# A nanobody against NusA, step by step

Our target was the probable transcription termination protein NusA from Methanobacteriales.

Target: MSIKFNSNEIRYIALFESMTGAMVKDCLVDEDHSKVTYVVKNGDMGLAIGKGGSTVNKVKRAVDKGVEIVEHSDDPTVFIKNLLAPAQLKSIKVLKKESGETIATVTADNTNKRIAIGKDGVNIERAKLLANRQHNISNIILK

Starting nanobody, numbered sequentially along the chain: DVQLVESGGGLVQPGGSLRLSCAASESIFRRSVMAWYRQGPGEQRELVAVIAKIGYTAYADSVKGRFTISRDNAKNMVYLLMSNLRPEDTAVYYCNRSENVPWGQGTQVTVSS

Co-folded model of the target and the binder:
Amino acid sequence: MSIKFNSNEIRYIALFESMTGAMVKDCLVDEDHSKVTYVVKNGDMGLAIGKGGSTVNKVKRAVDKGVEIVEHSDDPTVFIKNLLAPAQLKSIKVLKKESGETIATVTADNTNKRIAIGKDGVNIERAKLLANRQHNISNIILK
Amino acid sequence: DVQLVESGGGLVQPGGSLRLSCAASESIFRRSVMAWYRQGPGEQRELVAVIAKIGYTAYADSVKGRFTISRDNAKNMVYLLMSNLRPEDTAVYYCNRSENVPWGQGTQVTVSS
């Protein structure tokens, strides 16, 4: 199932790709928290960030929202690790239940759980949305 | 109230030029990434050009080199200078910052062949 972008996402994607040269696999615009998250093609993080962060800093100055960049992966385990960075995770298990639901279970110590959850749960909720869109993962459970 | 008002459309011959204007309320315009879109007959609305508050731009491939987006932050205005117009540029043109902001009525551009 291909992801279709609405007019709002398309303009943020167009600007980002023009400024960085990186290919965008997904884009989440969170108006309530004034954030945009770019999921870039595997291998394009160097383009997105630039030397010493020069490129990502240009993007941050150009857009009207906080900017977060995540590297895409075809491996759902690697993608969840990328979504929850910089949290240090002990394990990630992706299991398809008998209901047909796919669930990710992530273990980490309390310090890293707080990092993964983020302020007011914003980071984990964003991770759940992107994991669902890219890998059909219905939930991410932190233990 | 949030309002977007597009103007400057009209009938032109191929190769001609038009300058479109978009007036936006301060709440829409402030710090926003603004864009022009267009919708041809029976077609979906497509992105034409985008401009960040601090001047960075991007264009659809079909208009690159012919159209220039600009903005006047003091007046809350966005412009689209269209040059070397072609029949396939015929559409209703809209400006916006977000799908959550109601679309304006647009401005019709017709390029006669």
């Amino acid at each position: 199932m291909s992801i279709k972008f609405n007019s709002n996402e398309i303009r943020y994607i167009a600007l980002f790709e023009s400024m960085t040269g990186a290919m965008v696999k997904d884009c989440l615009v969170d108006e309530d928290h004034s954030k945009v998250t770019y999921v870039v093609k595997n291998g394009d993080m160097g383009l997105a960030i630039g030397k010493g962060g020069s490129t990502v800093n240009k993007v941050k100055r150009a857009v009207d929202k906080g900017v977060e960049i995540v590297e895409h992966s075809d491996d759902p385990t690697v993608f969840i690790k990328n979504l929850l960075a910089p949290a240090q995770l002990k394990s990630i298990k992706v299991l398809k239940k008998e209901s047909g639901e796919t669930i990710a279970t992530v273990t980490a110590d309390n310090t890293n759980k707080r990092i993964a959850i983020g302020k007011d749960g914003v980071n984990i909720e964003r991770a759940k949305l992107l994991a669902n869109r890219q890998h059909n993962i219905s939930n991410i459970i932190l233990k | 109230d949030v309002q977007l008002v597009e103007s400057g459309g009209g009938l032109v011959q191929p190769g001609g030029s038009l300058r479109l204007s978009c007036a936006a309320s301060e709440s829409i315009f402030r710090r926003s990434v603004m864009a022009w879109y267009r919708q041809g007959p029976g077609e979906q609305r497509e992105l034409v050009a985008v401009i960040a508050k601090i001047g960075y731009t991007a264009y659809a491939d079909s208009v690159k080199g012919r159209f220039t987006i600009s903005r006047d932050n003091a007046k809350n205005m966005v412009y689209l200078l269209m040059s070397n117009l072609r029949p396939e540029d015929t559409a209703v043109y809209y400006c916006n910052r977000s799908e959550n902001v109601p679309w304006g009525q647009g401005t019709q551009v017709t390029v006669s062949s």

Every structure and binding effect here was predicted, and none was measured.

## Step 1: Arg30Ser/Val33Ile

We began in the binder's CDR1. Arg30 had no steady contact, while Val33 lay against target Tyr12, Leu15 and Val63, its backbone hydrogen-bonded to target Arg11. The prediction was that this pair strengthened binding, so it became the working design. Ile33 kept those contacts and also leaned on Arg11, while Ser30 stayed free. An extra carbon probably filled this greasy patch better, though neither replacement was tested alone.

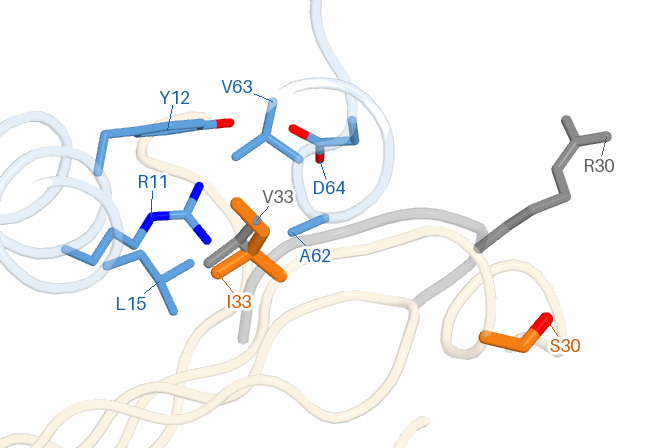
Val33Ile and Arg30Ser, with old side chains gray, new ones orange, and target residues including Arg11, Tyr12 and Leu15 blue. These views use one predicted model apiece and draw its polar contacts as dashes; the text follows the consensus of the predictions, so the two can differ.

## Step 2: Ala35Ser/Ser98Arg

Ala35 rested on target Arg11, and Ser98, in CDR3, grazed target Asn8, Arg11 and Glu31. These replacements were computed to strongly disfavor binding, and no reliable pose emerged. Perhaps a new positive charge sat badly beside Arg11.

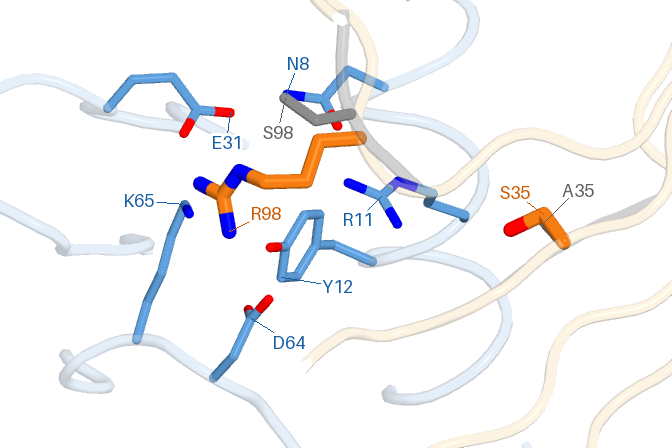
Ser98Arg and Ala35Ser on the earlier pose, near target Asn8, Arg11 and Glu31.

## Step 3: Tyr56Asn/Thr57Ala

In CDR2, Tyr56 covered target Met19 and Ala62, and Thr57's backbone hydrogen-bonded to target Ser18. Against the working design, this pair left a poorer predicted binder. Both new residues only skimmed the target, and the hydrogen bond disappeared. Losing the ring's broad nonpolar face plausibly loosened this edge.

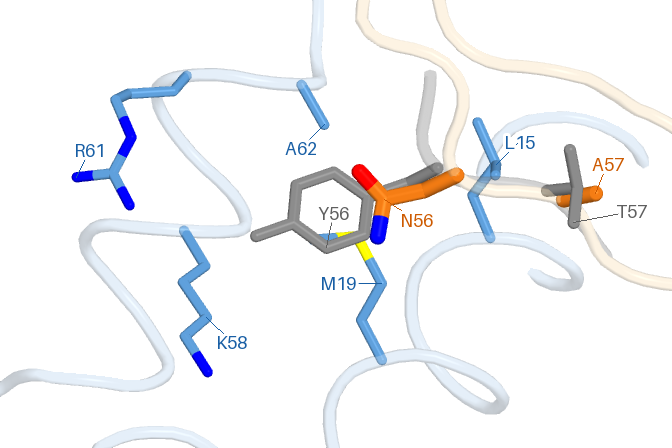
Tyr56Asn and Thr57Ala near target Leu15, Met19 and Ala62.

## Step 4: Ile33Asn/Arg97Trp

Ile33 occupied the greasy patch, and both it and CDR3's Arg97 made backbone hydrogen bonds to target Arg11. Binding was predicted to weaken sharply, with no trustworthy pose. A polar amide may have suited the patch poorly, or tryptophan may have been too bulky.

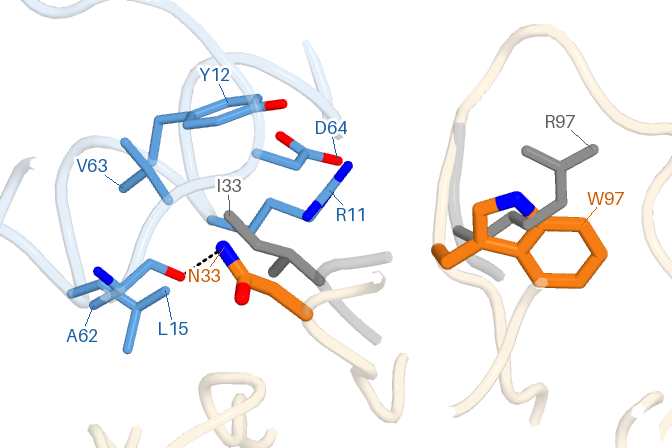
Ile33Asn and Arg97Trp near target Arg11, Tyr12 and Leu15.

## Step 5: Ala52Trp/Asn100Tyr

CDR2's Ala52 nestled against target Leu15 and Ala62, while CDR3's Asn100 brushed target Glu31. The two aromatics heavily disfavored binding in the model, leaving the pose uncertain. My suspicion is that tryptophan could not fit where a methyl group had been.

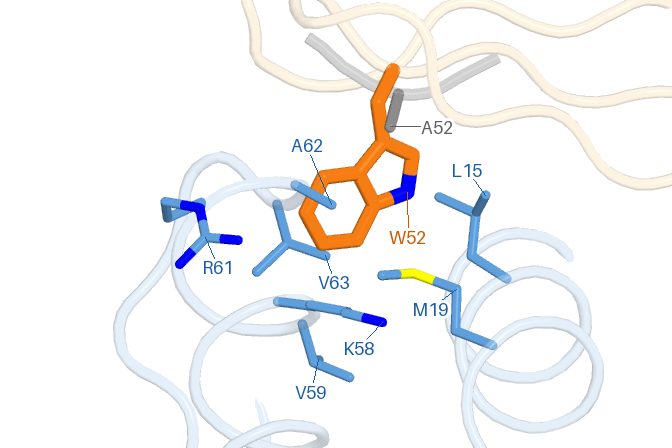
Ala52Trp on the earlier pose, near target Leu15 and Ala62.

## Step 6: Ile33Val/Ala58Met

Ile33 still sat in its patch, and CDR2's Ala58 touched target Ala14 and Leu15. Compared with the working design, we got a far poorer predicted binder, without a dependable pose. Valine had been accommodated at the start, so crowding by Met58 seemed the likelier cause.

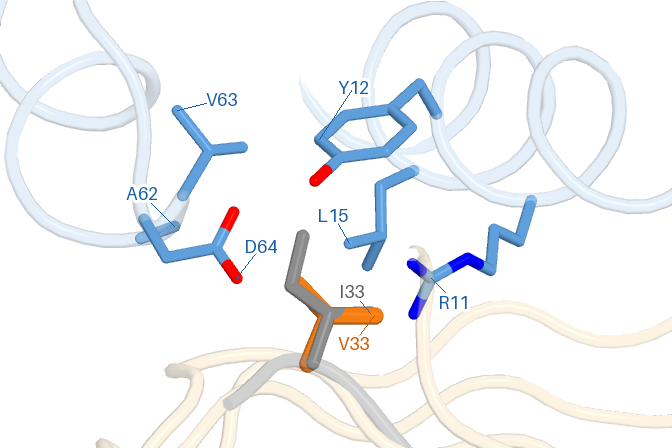
Ile33Val on the earlier pose, near target Tyr12, Leu15 and Val63.

## Step 7: Ser32Asn/Tyr56Ile

CDR1's Ser32 just reached target Asp64, and Tyr56 lay across target Met19 and Ala62. The expectation from the model was much weaker binding, with no convincing placement. Branched isoleucine may have been a poor substitute for a flat ring, though Asn32 could also have contributed.

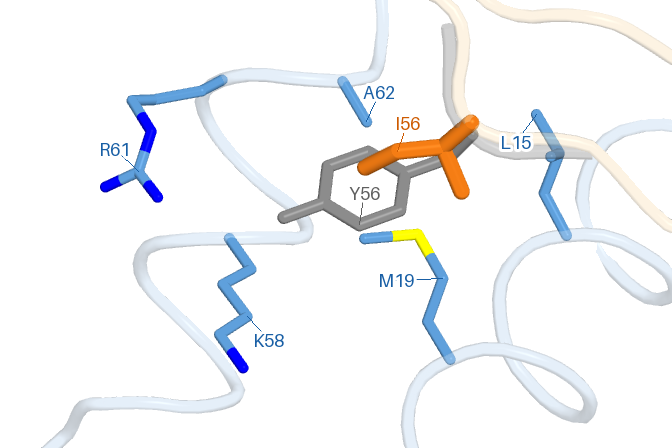
Tyr56Ile on the earlier pose, near target Met19 and Ala62.

## Step 8: Val50Ala/Lys53Arg

Back in CDR2, Val50 pressed against target Arg11 and Leu15. Lys53 touched target Val63 and Asp64, and had shared a backbone hydrogen bond with Ala62 since step 1. These replacements were predicted to disfavor binding. The nanobody shifted pose, with Ala50 grazing target Ile10 and Arg53 meeting Met23. Trimming valine may have removed support for the original arrangement.

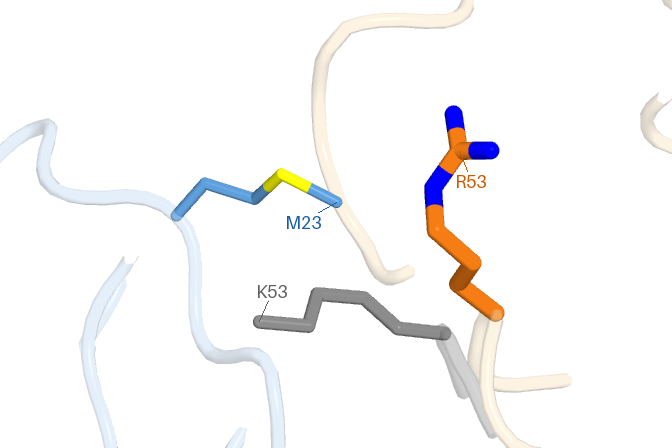
Lys53Arg near target Met23, with the old binder laid onto the new pose.

## Step 9: Ile28Lys/Ala52Asp

CDR1's Ile28 had no lasting contact, whereas Ala52 met target Leu15 and Ala62. Against the working design, the modelled binder was far poorer and could not be placed reliably. Burying a carboxylate against nonpolar residues was probably costly.

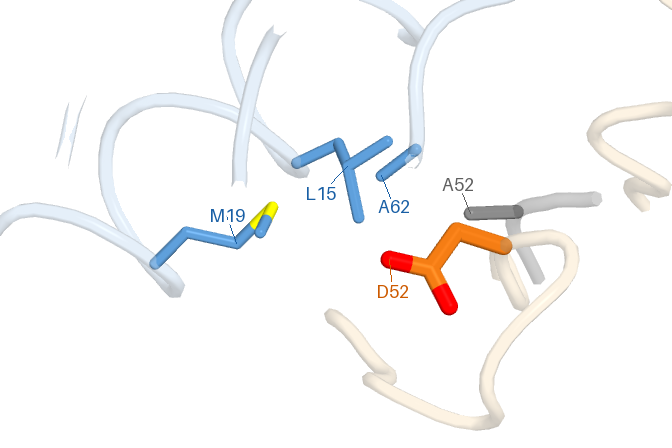
Ala52Asp near target Leu15, Met19 and Ala62.

## Step 10: Asn96Leu/Ser98Tyr

Both CDR3 residues lightly touched target Arg11, and Ser98 also skimmed Asn8 and Glu31. Predicted binding weakened greatly, and no credible pose remained. Such light contacts explained little, though larger side chains might have reshaped the loop.

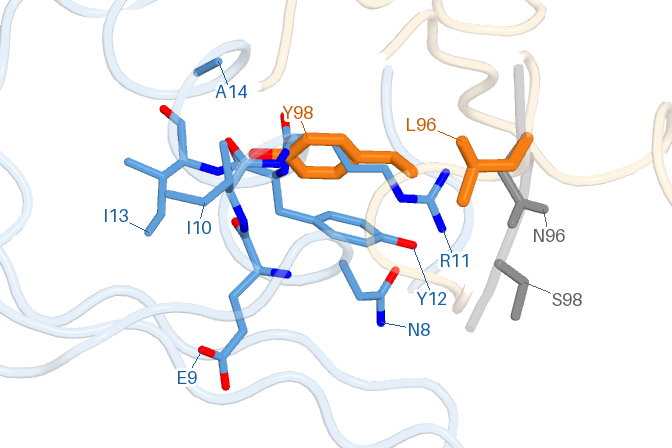
Ser98Tyr and Asn96Leu on the earlier pose, near target Asn8 and Arg11.

## Step 11: Ile33Leu/Glu99Asp

Ile33 contacted target Arg11, Tyr12, Leu15 and Val63. CDR3's Glu99 hydrogen-bonded to target Asn6 and rested against Asn8. This pair favored binding in the prediction and became the working design. Leu33 kept all those partners except Val63, and Asp99 moved its hydrogen bond to target Ser7, although Lys53 lost its bond to Ala62. The shorter acid perhaps sat better at the start of the target's helix, but we could not separate the two effects.

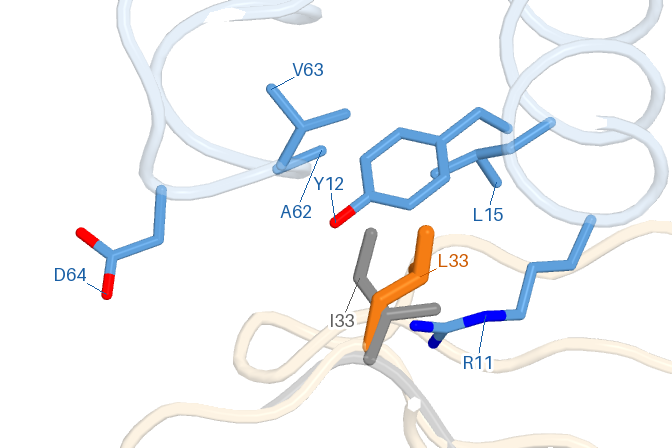
Ile33Leu near target Arg11, Tyr12, Leu15 and Val63.

## Step 12: Ala52Val/Ala58Phe

Ala52 now touched target Ala62, and Ala58 touched target Ala14. Relative to the working design, the pair gave a much poorer predicted binder, with no secure pose. Both replacements were nonpolar, so bulk was the likely trouble.

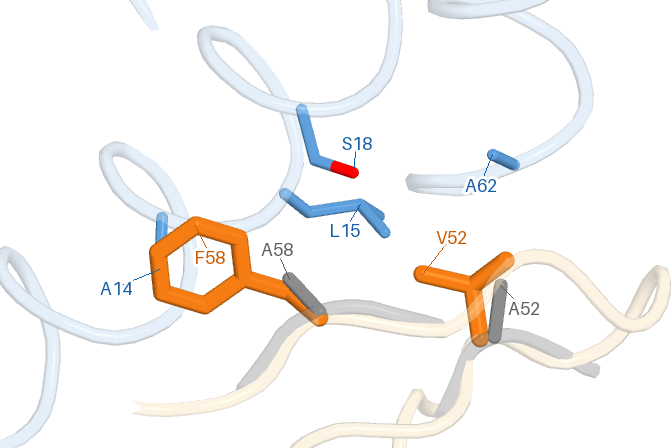
Ala58Phe and Ala52Val on the earlier pose, near target Ala14, Leu15 and Ala62.

## Step 13: Leu33Thr/Tyr56Trp

Leu33 lay against target Arg11, Tyr12 and Leu15, and Tyr56 against target Met19. Binding was computed to weaken steeply, leaving the placement unresolved. Threonine may have been too polar for the patch, or tryptophan the wrong shape for its site.

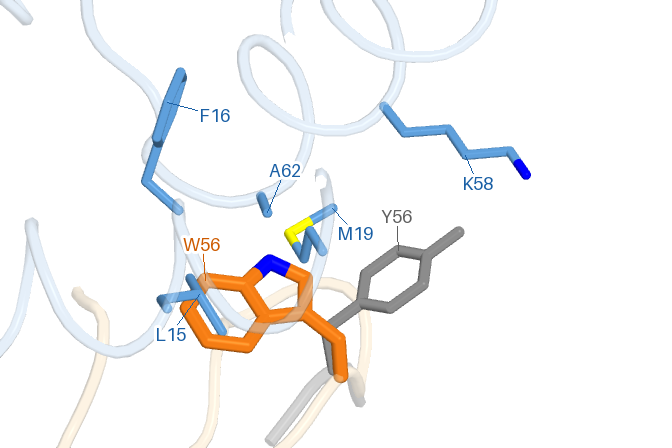
Tyr56Trp on the earlier pose, near target Leu15, Met19 and Lys58.

## Step 14: Arg31Ser/Val101Gly

CDR1's Arg31 brushed target Asp64, and CDR3's Val101 had no steady partner. These replacements were predicted to favor binding, and we carried them forward. Neither new residue held a contact, yet Ser32 and Asp99 gained hydrogen bonds to the backbones of target Ala62 and Glu9, respectively. Framework residues Tyr37 and Trp103 let go of target Ser7. The effect looked indirect, perhaps from the loops settling differently.

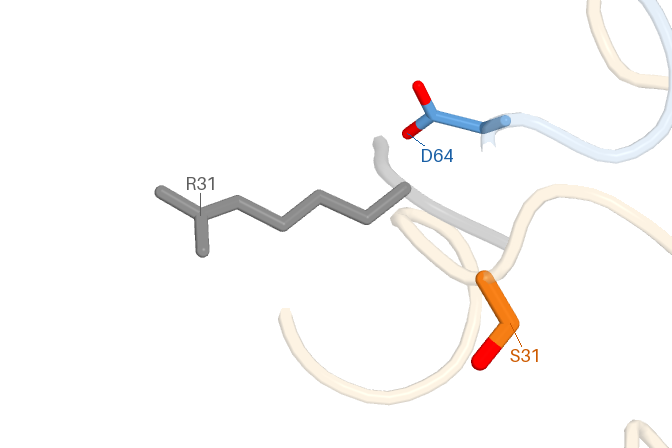
Arg31Ser near target Asp64.

## Step 15: Ala58Ser/Ser98Gln

Ala58 sat against target Ala14 and Leu15, while Ser98 grazed target Asn8 and Arg11. Against the working design, we had a far poorer predicted binder and no reliable pose. A hydroxyl may have been unwelcome at that nonpolar contact, or glutamine too long for the loop.

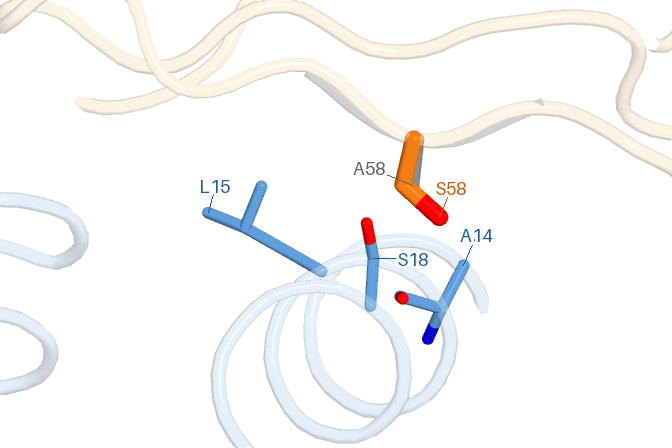
Ala58Ser on the earlier pose, near target Ala14, Leu15 and Ser18.

## Step 16: Ser32Met/Thr57Val

Ser32 hydrogen-bonded to the backbone of target Ala62, and Thr57's backbone to target Ser18. The prediction was for much weaker binding. Val57 kept its bond, but Met32 found no steady contact, and Leu33 and Leu47 lost side-chain contact with target Arg11. Removing serine's hydroxyl plausibly mattered, though that was not isolated.

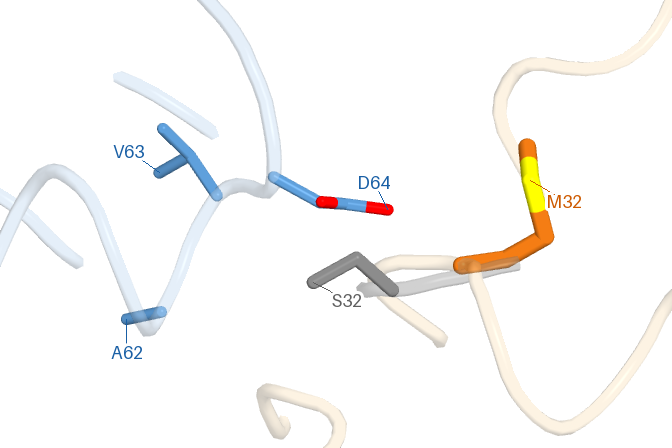
Ser32Met near target Ala62, Val63 and Asp64.

## What this target wants

The best design came from step 14 and carried Arg30Ser/Arg31Ser/Val33Leu/Glu99Asp/Val101Gly. It was predicted to bind far better than the start, with a confidently modelled interface.

Final nanobody: DVQLVESGGGLVQPGGSLRLSCAASESIFSSSLMAWYRQGPGEQRELVAVIAKIGYTAYADSVKGRFTISRDNAKNMVYLLMSNLRPEDTAVYYCNRSDNGPWGQGTQVTVSS

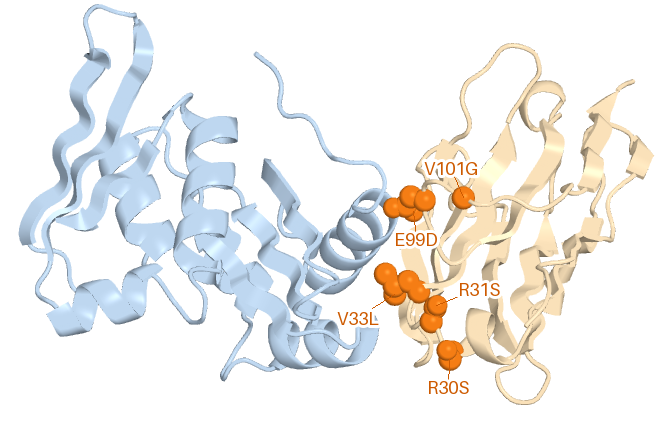
The final complex, with the target pale blue, the binder pale orange and changed side chains as orange spheres.

The predictions favored surrounding target Arg11. Binder Asp99 formed a salt bridge with it and hydrogen-bonded to the target backbone from Glu9 to Arg11. Tyr37 and the backbones of Leu33 and Arg97 added hydrogen bonds to that arginine, while Ala35, Leu47 and Val50 enclosed it. Nearby, Asn100 bonded to target Ser7.

Along the target's helices, they favored close nonpolar fits: leucine or isoleucine at binder position 33, valine at 50, alanines at 52 and 58, and tyrosine at 56 over target Met19. Ile54 met target Arg61 and Ala62, while Ser32 and Thr57's backbone supplied flanking hydrogen bonds.

They disfavored designs with larger or polar residues at binder positions 52 and 58, polar ones at 33, anything larger than serine at 32 or 98, or a substitute for Tyr56. Because replacements always came in pairs, each of these preferences remains an inference.